# Reading a nanobody interface on barstar

The nanobody covers a patch of barstar, the bacterial inhibitor of barnase, made of a helix and the loops around it. The surface offers an acidic side chain, several hydrophobic ones and a stretch of accessible backbone.

Target sequence: MDERREAIEIDLSAVTTPGELHTVLASALGFPDFYGRNWAAFWDAITGLVEMPRRLRLVGWAGFAAQLPDEARHLRGCLADALTQFPEWSAAVEAVEPSTAPDDGGW

Starting nanobody: EVQLVESGGGLVQPGGSLTLSCAASGFIFSDYLLAWYRQAPGKKRELVAYIPSDGRTDYMKSVKGRFTISRDNAKNSVYLQMNSLRAEDTAVYYCAAFSPSEPKKYWGQGTLVTVSS

Predicted structure:
């Protein structure tokens, strides 16, 4: 049985701090308990420690990116770089909104 | 055939030290993220430390400052230096290797570390 998940949905709409962001990412993607909560640790996790889903849906991206633009830039960069370097096993990422089409945070 | 072989486990007193080694055969480590896990009786296997190909390291909280992971790509090996050992460090320790370019993870057979008076 193929254990790689087809899709994981991560709700960013309630995230207001970098710490909350890393908590939500670690929980949704199954990162180790001692996850370092920085972008180097994120890279290690998504490229080696966990099996990424085929698709990753980031719900509430527009609001999150407006509130935490530096974190949005780093998260986007890591996910995009991983997909570019390791396309077979990295997630294809899409930004979505909870009840409407995205209007600002296009991927 | 691909194998990871751990060595260096044994019985040690609290406060003592051990060095665990893991050597690969059948493949080359240099592009892999290397890790040590441990499993105590009745507990889940837990990640202890890891070292990606670029040499950055990270550790579980209870061992940070006491354990050091290192790699020697020329010898196709990874090490775990364990200092200031405590009873709670008693476990079977496993070497693991992960590649971002394939889903397969390689595991060793484990080496037992017992910390007891």
């Amino acid at each position: 049985m193929d254990e790689r998940r087809e899709a994981i949905e991560i709700d960013l709409s309630a995230v207001t701090t970098p710490g909350e962001l890393h908590t939500v990412l670690a929980s949704a993607l199954g990162f180790p308990d001692f996850y370092g909560r920085n972008w180097a640790a994120f890279w290690d996790a998504i490229t080696g420690l966990v099996e990424m889903p085929r698709r990753l849906r980031l719900v509430g991206w527009a609001g999150f990116a407006a509130q935490l633009p530096d974190e949005a830039r780093h998260l986007r960069g890591c996910l995009a770089d991983a997909l570019t370097q390791f396309p077979e096993w990295s997630a294809a990422v899409e930004a979505v909104e909870p009840s409407t089409a995205p209007d600002d945070g296009g991927w | 055939e691909v194998q990871l072989v751990e060595s260096g486990g044994g019985l040690v007193q609290p406060g003592g030290s051990l060095t665990l080694s893991c050597a690969a055969s059948g493949f080359i480590f240099s592009d892999y993220l290397l890790a040590w896990y441990r499993q105590a009786p009745g507990k889940k296997r837990e990640l202890v430390a890891y070292i990606p190909s670029d040499g950055r390291t990270d550790y579980m909280k209870s061992v940070k400052g006491r354990f050091t992971i290192s790699r020697d790509n020329a010898k196709n090996s990874v090490y775990l230096q364990m200092n200031s050992l405590r009873a709670e460090d008693t476990a079977v320790y496993y070497c693991a290797a992960f590649s971002p370019s394939e889903p397969k993870k390689y595991w060793g057979q484990g080496t037992l570390v017992t910390v007891s008076s």

Numbering is sequential along each chain and follows no antibody scheme. All structures and binding outcomes here are computed, and none is measured.

At the start, the nanobody's CDR2 engages barstar's helical Asp44 through Tyr50 and Arg56. Leu33 in CDR1 touches barstar's Leu49, while framework residues Leu47 and Met60 cover barstar's Phe34. CDR3 runs from the target's Thr47, Gly48 and Leu49 to its Phe86 and Trp89. Every change is in the nanobody, and each variant is compared with the parent, meaning the best design so far.

## The CDRs around barstar's Asp44 and Leu49

Leu33Ala in CDR1, together with Pro100Leu in CDR3, is predicted to be deleterious. In the parent, Leu33 rests on barstar's Leu49, and Pro100 on its Thr47 and Phe86. The variant cannot be placed reliably, so lost packing at one site and crowding at the other are only possibilities.

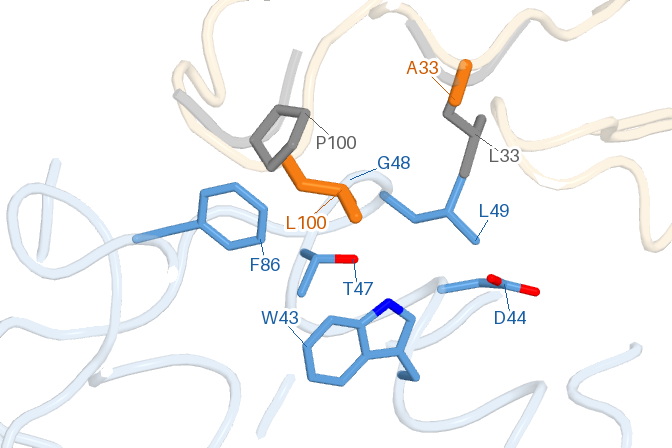
Leu33Ala and Pro100Leu overlaid on the parent's pose near barstar's Thr47, Leu49 and Phe86, with old side chains gray, new ones orange and target residues blue. In every panel, a dashed line is a polar contact in that particular model; some don't hold up in repeat predictions, and the text doesn't count them.

Phe98Leu in CDR3 gives a poorer predicted binder. The phenyl ring lies against barstar's Gly48 and Leu49, and no dependable pose emerges with leucine. It may cover less of that surface while offering no polar interaction in return.

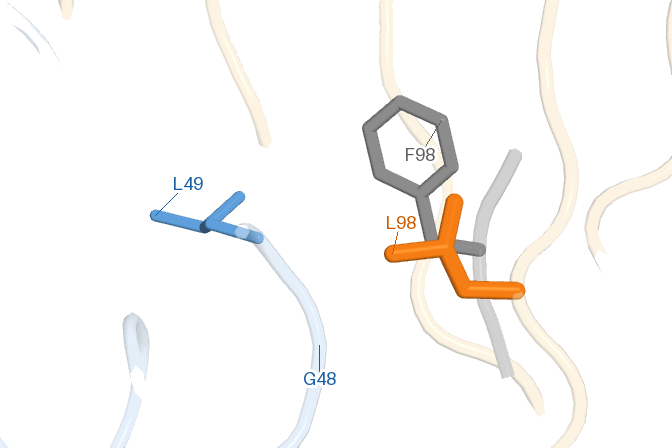
Phe98Leu beside barstar's Gly48 and Leu49.

The CDR2 combination Arg56Phe, Asp58Glu and Tyr59Arg is predicted to be deleterious. The parent's Arg56 forms a salt bridge with barstar's Asp44, while Asp58 leans on the target's Phe34 and Tyr59 grazes it. Phenylalanine cannot keep the salt bridge, but with three changes and an uncertain pose, the blame cannot be assigned.

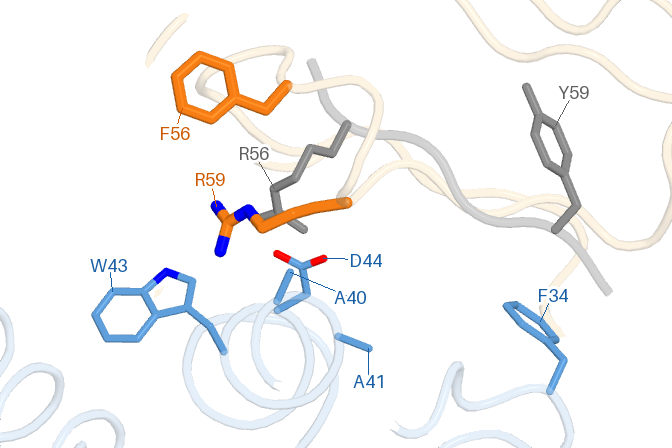
Arg56Phe and Tyr59Arg superimposed on the parent's pose, near barstar's Phe34, Ala40 and Asp44.

With Tyr50Trp in CDR2, the nanobody is a poorer predicted binder. Tyr50 nestles among barstar's Phe34, Asp44 and Leu49 and hydrogen bonds to the aspartate. Tryptophan's contacts are unresolved, but it is bulkier and lacks the hydroxyl, so it probably fits this site badly.

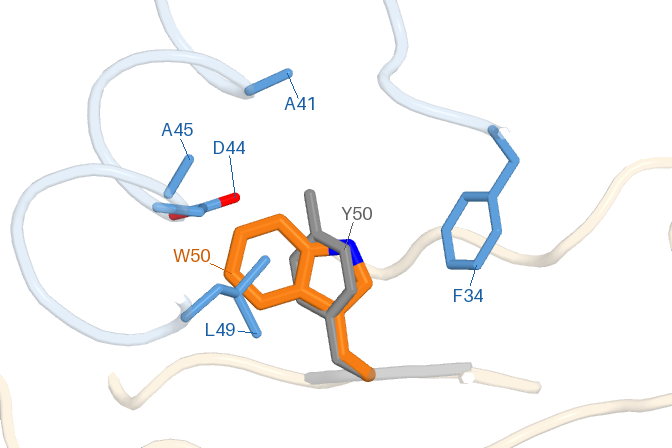
Tyr50Trp laid onto the parent's pose among barstar's Phe34, Asp44 and Leu49.

## CDR3 along barstar's Thr47 and Gly48

Phe98Thr is predicted to be beneficial, and this variant becomes the parent. Threonine gives up the ring's contact with barstar's Leu49, stays against Gly48 and hydrogen bonds to that glycine's backbone. The nanobody's Leu33 now reaches Gly48 too. Glycine leaves its backbone easy to approach, which may explain why a small hydroxyl-bearing residue helps where leucine does not.

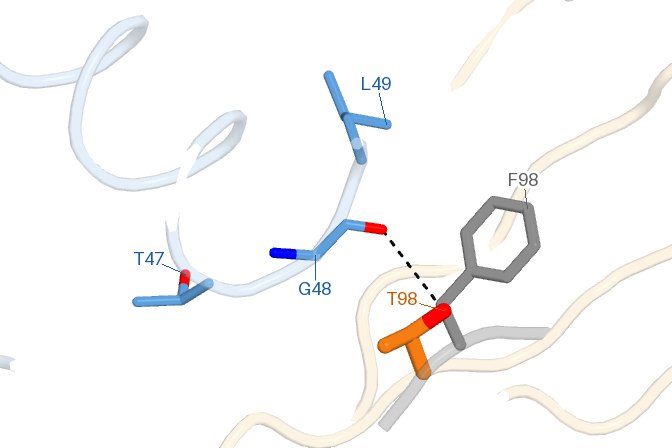
Phe98Thr next to barstar's Thr47, Gly48 and Leu49.

Pro100Ala alone makes a poorer predicted binder. Proline touches both Thr47 and Phe86 of barstar, whereas alanine in this parent keeps only Phe86. The lost packing is a plausible cost.

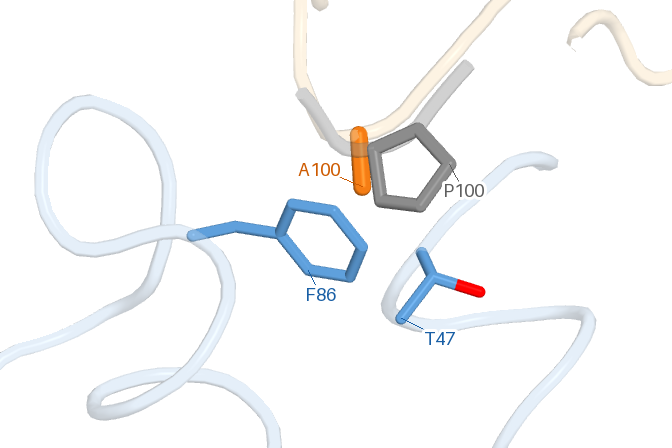
Pro100Ala with barstar's Thr47 and Phe86.

## CDR2 and CDR3 beside the helix

Combining Pro52Arg, Arg56Lys and Tyr59Ile in CDR2 is predicted to be deleterious. In the parent, Pro52 and Tyr59 only brush barstar's Asp44 and Phe34, respectively, and Arg56 supplies the salt bridge. Lysine keeps the charge but has different reach and geometry. Without a trustworthy pose, the three effects remain unexplained.

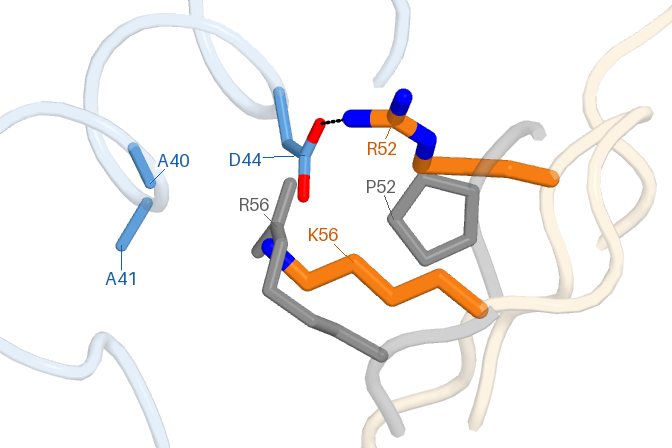
Pro52Arg and Arg56Lys near barstar's Ala40, Ala41 and Asp44.

Asp54Ser, also in CDR2, yields a better predicted binder and is carried forward. Neither residue makes a lasting contact with barstar, and the nanobody's Leu47 loses its contact with the target's Leu49, so the contacts do not explain the gain. Removing a negative charge from a loop facing an acidic target might contribute.

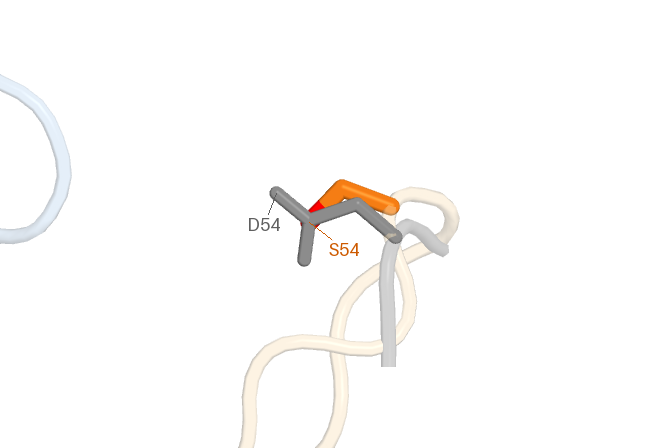
Asp54Ser, with no barstar residue close enough to be drawn.

Pro52Ala in CDR2 with Pro100Ala in CDR3 is predicted to be beneficial, and both enter the parent. Pro52, by now resting on barstar's Asp44, gives way to an alanine that hardly reaches it. Ala100 keeps contact with the target's Thr47 and Phe86 and adds a backbone-to-backbone hydrogen bond with Thr47.

Unlike proline, alanine has an amide hydrogen to donate. Yet Pro100Ala alone hurts the earlier parent, so Ala52 or Ser54 may help the nanobody settle where this bond can form. Neither new change can take sole credit.

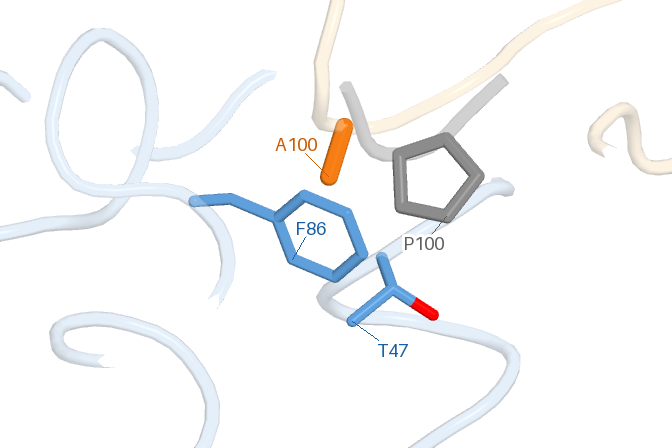
Pro100Ala alongside barstar's Thr47 and Phe86.

Tyr50Trp, tried on this new parent, is predicted to be strongly deleterious. Tyrosine still spans barstar's Phe34 and Leu49 while bonding to Asp44, and the tryptophan variant again has no reliable placement. The changes elsewhere do not seem to make this site more tolerant.

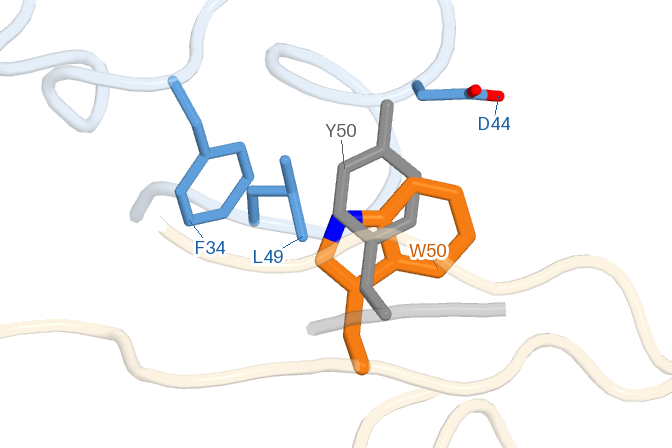
Tyr50Trp amid barstar's Phe34, Asp44 and Leu49.

## The rim and the centre of the patch

Lys105Asp, late in CDR3, produces a far poorer predicted binder. Lysine only skims barstar's Leu49, and the variant's pose is uncertain, so the contacts say little. The charge reversal may be unfavorable against a patch that includes the target's Asp44 and Glu51.

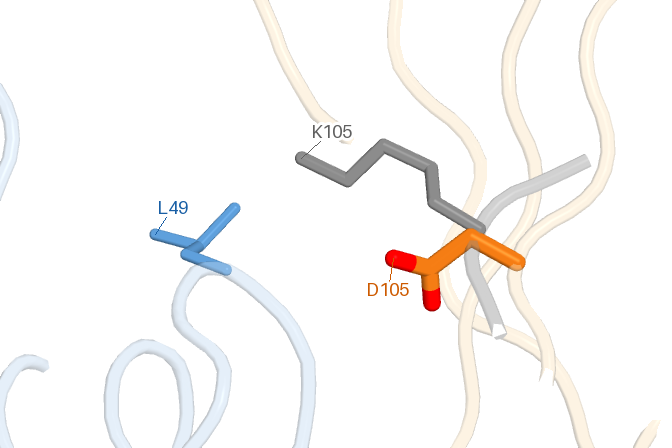
Lys105Asp overlaid on the parent's pose beside barstar's Leu49.

Ala52Arg in CDR2 is predicted to be strongly deleterious. Where alanine scarcely meets barstar's Asp44, arginine presses against it, forms a salt bridge, and hydrogen bonds to its backbone and to the target's Thr47. These gains do not explain the result. Confining a long, charged side chain at an aspartate already engaged by Tyr50 and Arg56 may cost more than it returns.

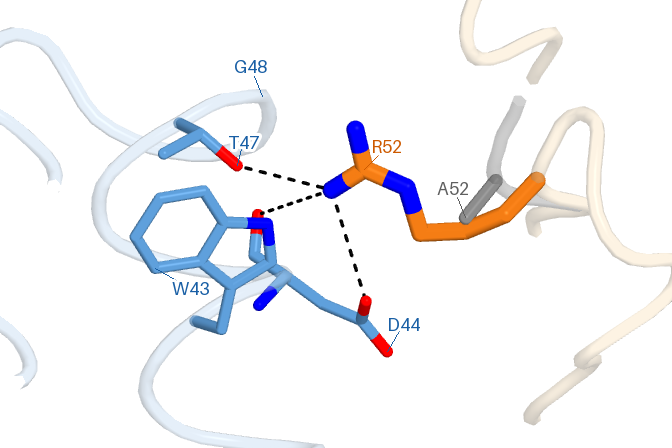
Ala52Arg with barstar's Trp43, Asp44, Thr47 and Gly48.

Pairing Pro103Phe with Lys105Val in CDR3 gives a much poorer predicted binder. Phe103 keeps proline's contact with barstar's Trp89 and extends to its Arg4 and Glu51, while Val105 loses lysine's light touch on Leu49. The nanobody's Thr98 also meets Trp89, but Ala100 loses its backbone bond to the target's Thr47. A shifted loop or the missing positive charge could be responsible.

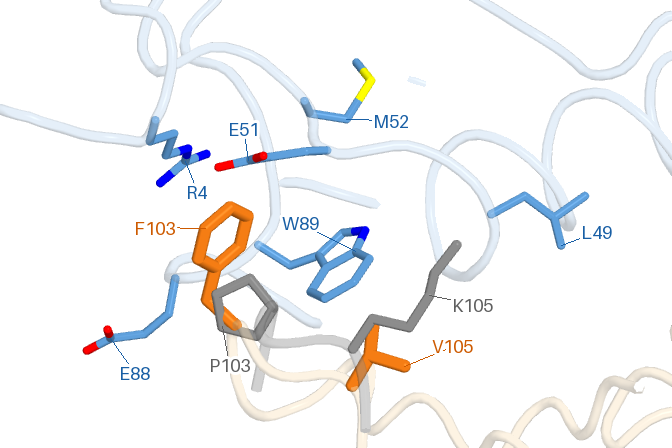
Pro103Phe and Lys105Val near barstar's Arg4, Leu49, Glu51 and Trp89.

Tyr50Asn in CDR2 is predicted to be highly deleterious. No convincing pose is found, but asparagine is probably too short to bond to barstar's Asp44 while covering Phe34 and Leu49 as tyrosine does. Taken with tryptophan, this suggests that neither polarity nor an aromatic ring is enough without the matching shape.

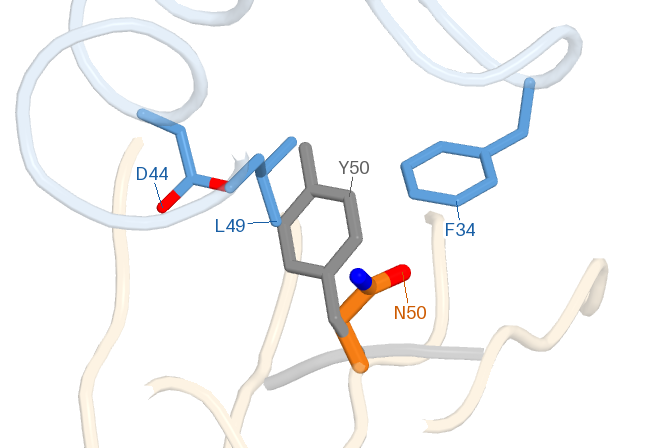
Tyr50Asn facing barstar's Phe34, Asp44 and Leu49.

## The CDR3 loop near barstar's Phe86

The Ser101Gly variant is a poorer predicted binder. Serine sits against barstar's Phe86, whereas glycine makes a backbone bond with the target's Thr47 instead. Ala100 loses both its bond and its packing there, although Pro103 gains contact with barstar's Glu51. The more flexible loop appears to rearrange at a net loss.

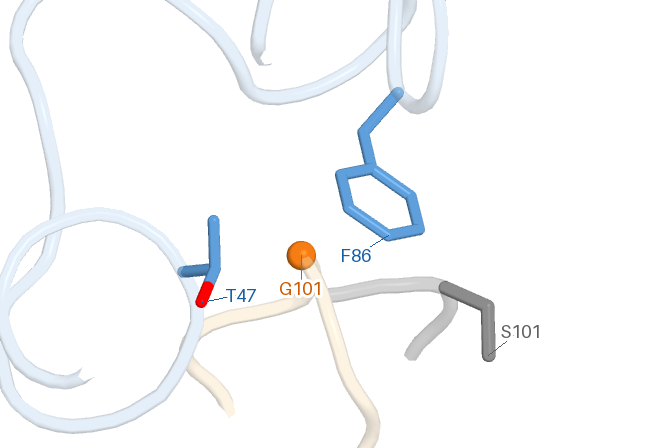
Ser101Gly near barstar's Thr47 and Phe86, with the parent laid onto the variant's pose.

Ser99Gly is predicted to be deleterious. Serine has only a glancing contact with barstar's Thr47, and glycine has none that persists. So little contact is lost that added loop flexibility may be the better explanation.

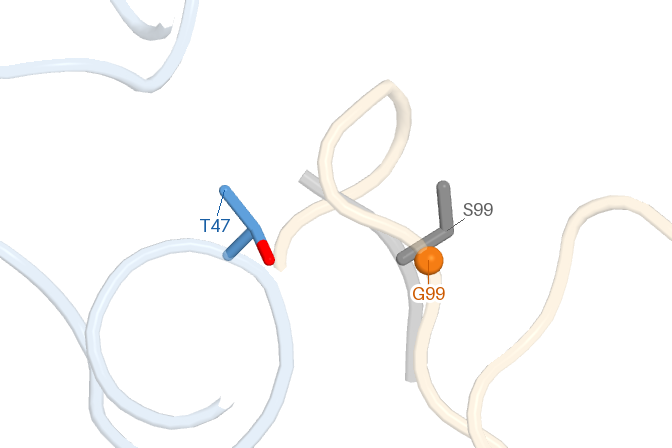
Ser99Gly beside barstar's Thr47.

Ser53Pro in CDR2, with Ser101Ala and Lys105Arg in CDR3, makes a better predicted binder, and all three are kept. Position 53 has no stable target contact before or after, and Ala101 preserves the packing against barstar's Phe86. Arg105 turns lysine's faint contact with the target's Leu49 into a hydrogen bond to its backbone. That bond may help, as may a stiffer CDR2, but no variant separates them.

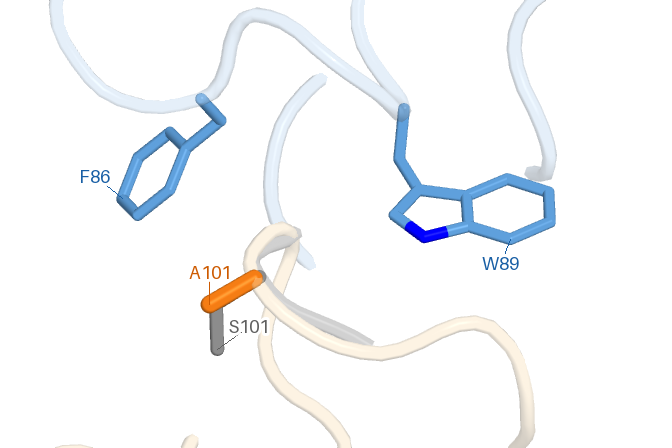
Ser101Ala with barstar's Phe86 and Trp89.

## The whole interface

This last variant is the best overall and a far better predicted binder than the start. It carries Pro52Ala, Ser53Pro, Asp54Ser, Phe98Thr, Pro100Ala, Ser101Ala and Lys105Arg.

Final nanobody: EVQLVESGGGLVQPGGSLTLSCAASGFIFSDYLLAWYRQAPGKKRELVAYIAPSGRTDYMKSVKGRFTISRDNAKNSVYLQMNSLRAEDTAVYYCAATSAAEPKRYWGQGTLVTVSS

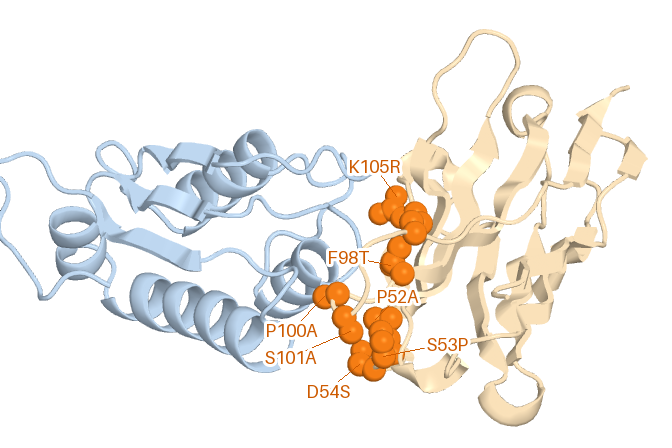
The final complex, with barstar pale blue, the nanobody pale orange and side chains that differ from the start as orange spheres.

The predictions favor keeping the nanobody's Tyr50 and Arg56 on barstar's Asp44, with Leu47, Asp58 and Met60 around the target's Phe34 and Leu33 over its Gly48 and Leu49. In CDR3 they favor hydrogen bonds to barstar's backbone: a small polar Thr98 to Gly48, the main chain of Ala100 to Thr47, and a positive Arg105 to Leu49. Ala100 is favored only in designs that also carry Ala52 and Ser54. Compact Ala101 and Pro103 cover the target's Phe86 and Trp89.

On the nanobody, the predictions disfavor tryptophan or asparagine at 50, arginine at 52, leucine at 98, glycine at 99 or 101, and aspartate at 105. Extra contacts from a larger side chain do not by themselves improve predicted binding to this surface.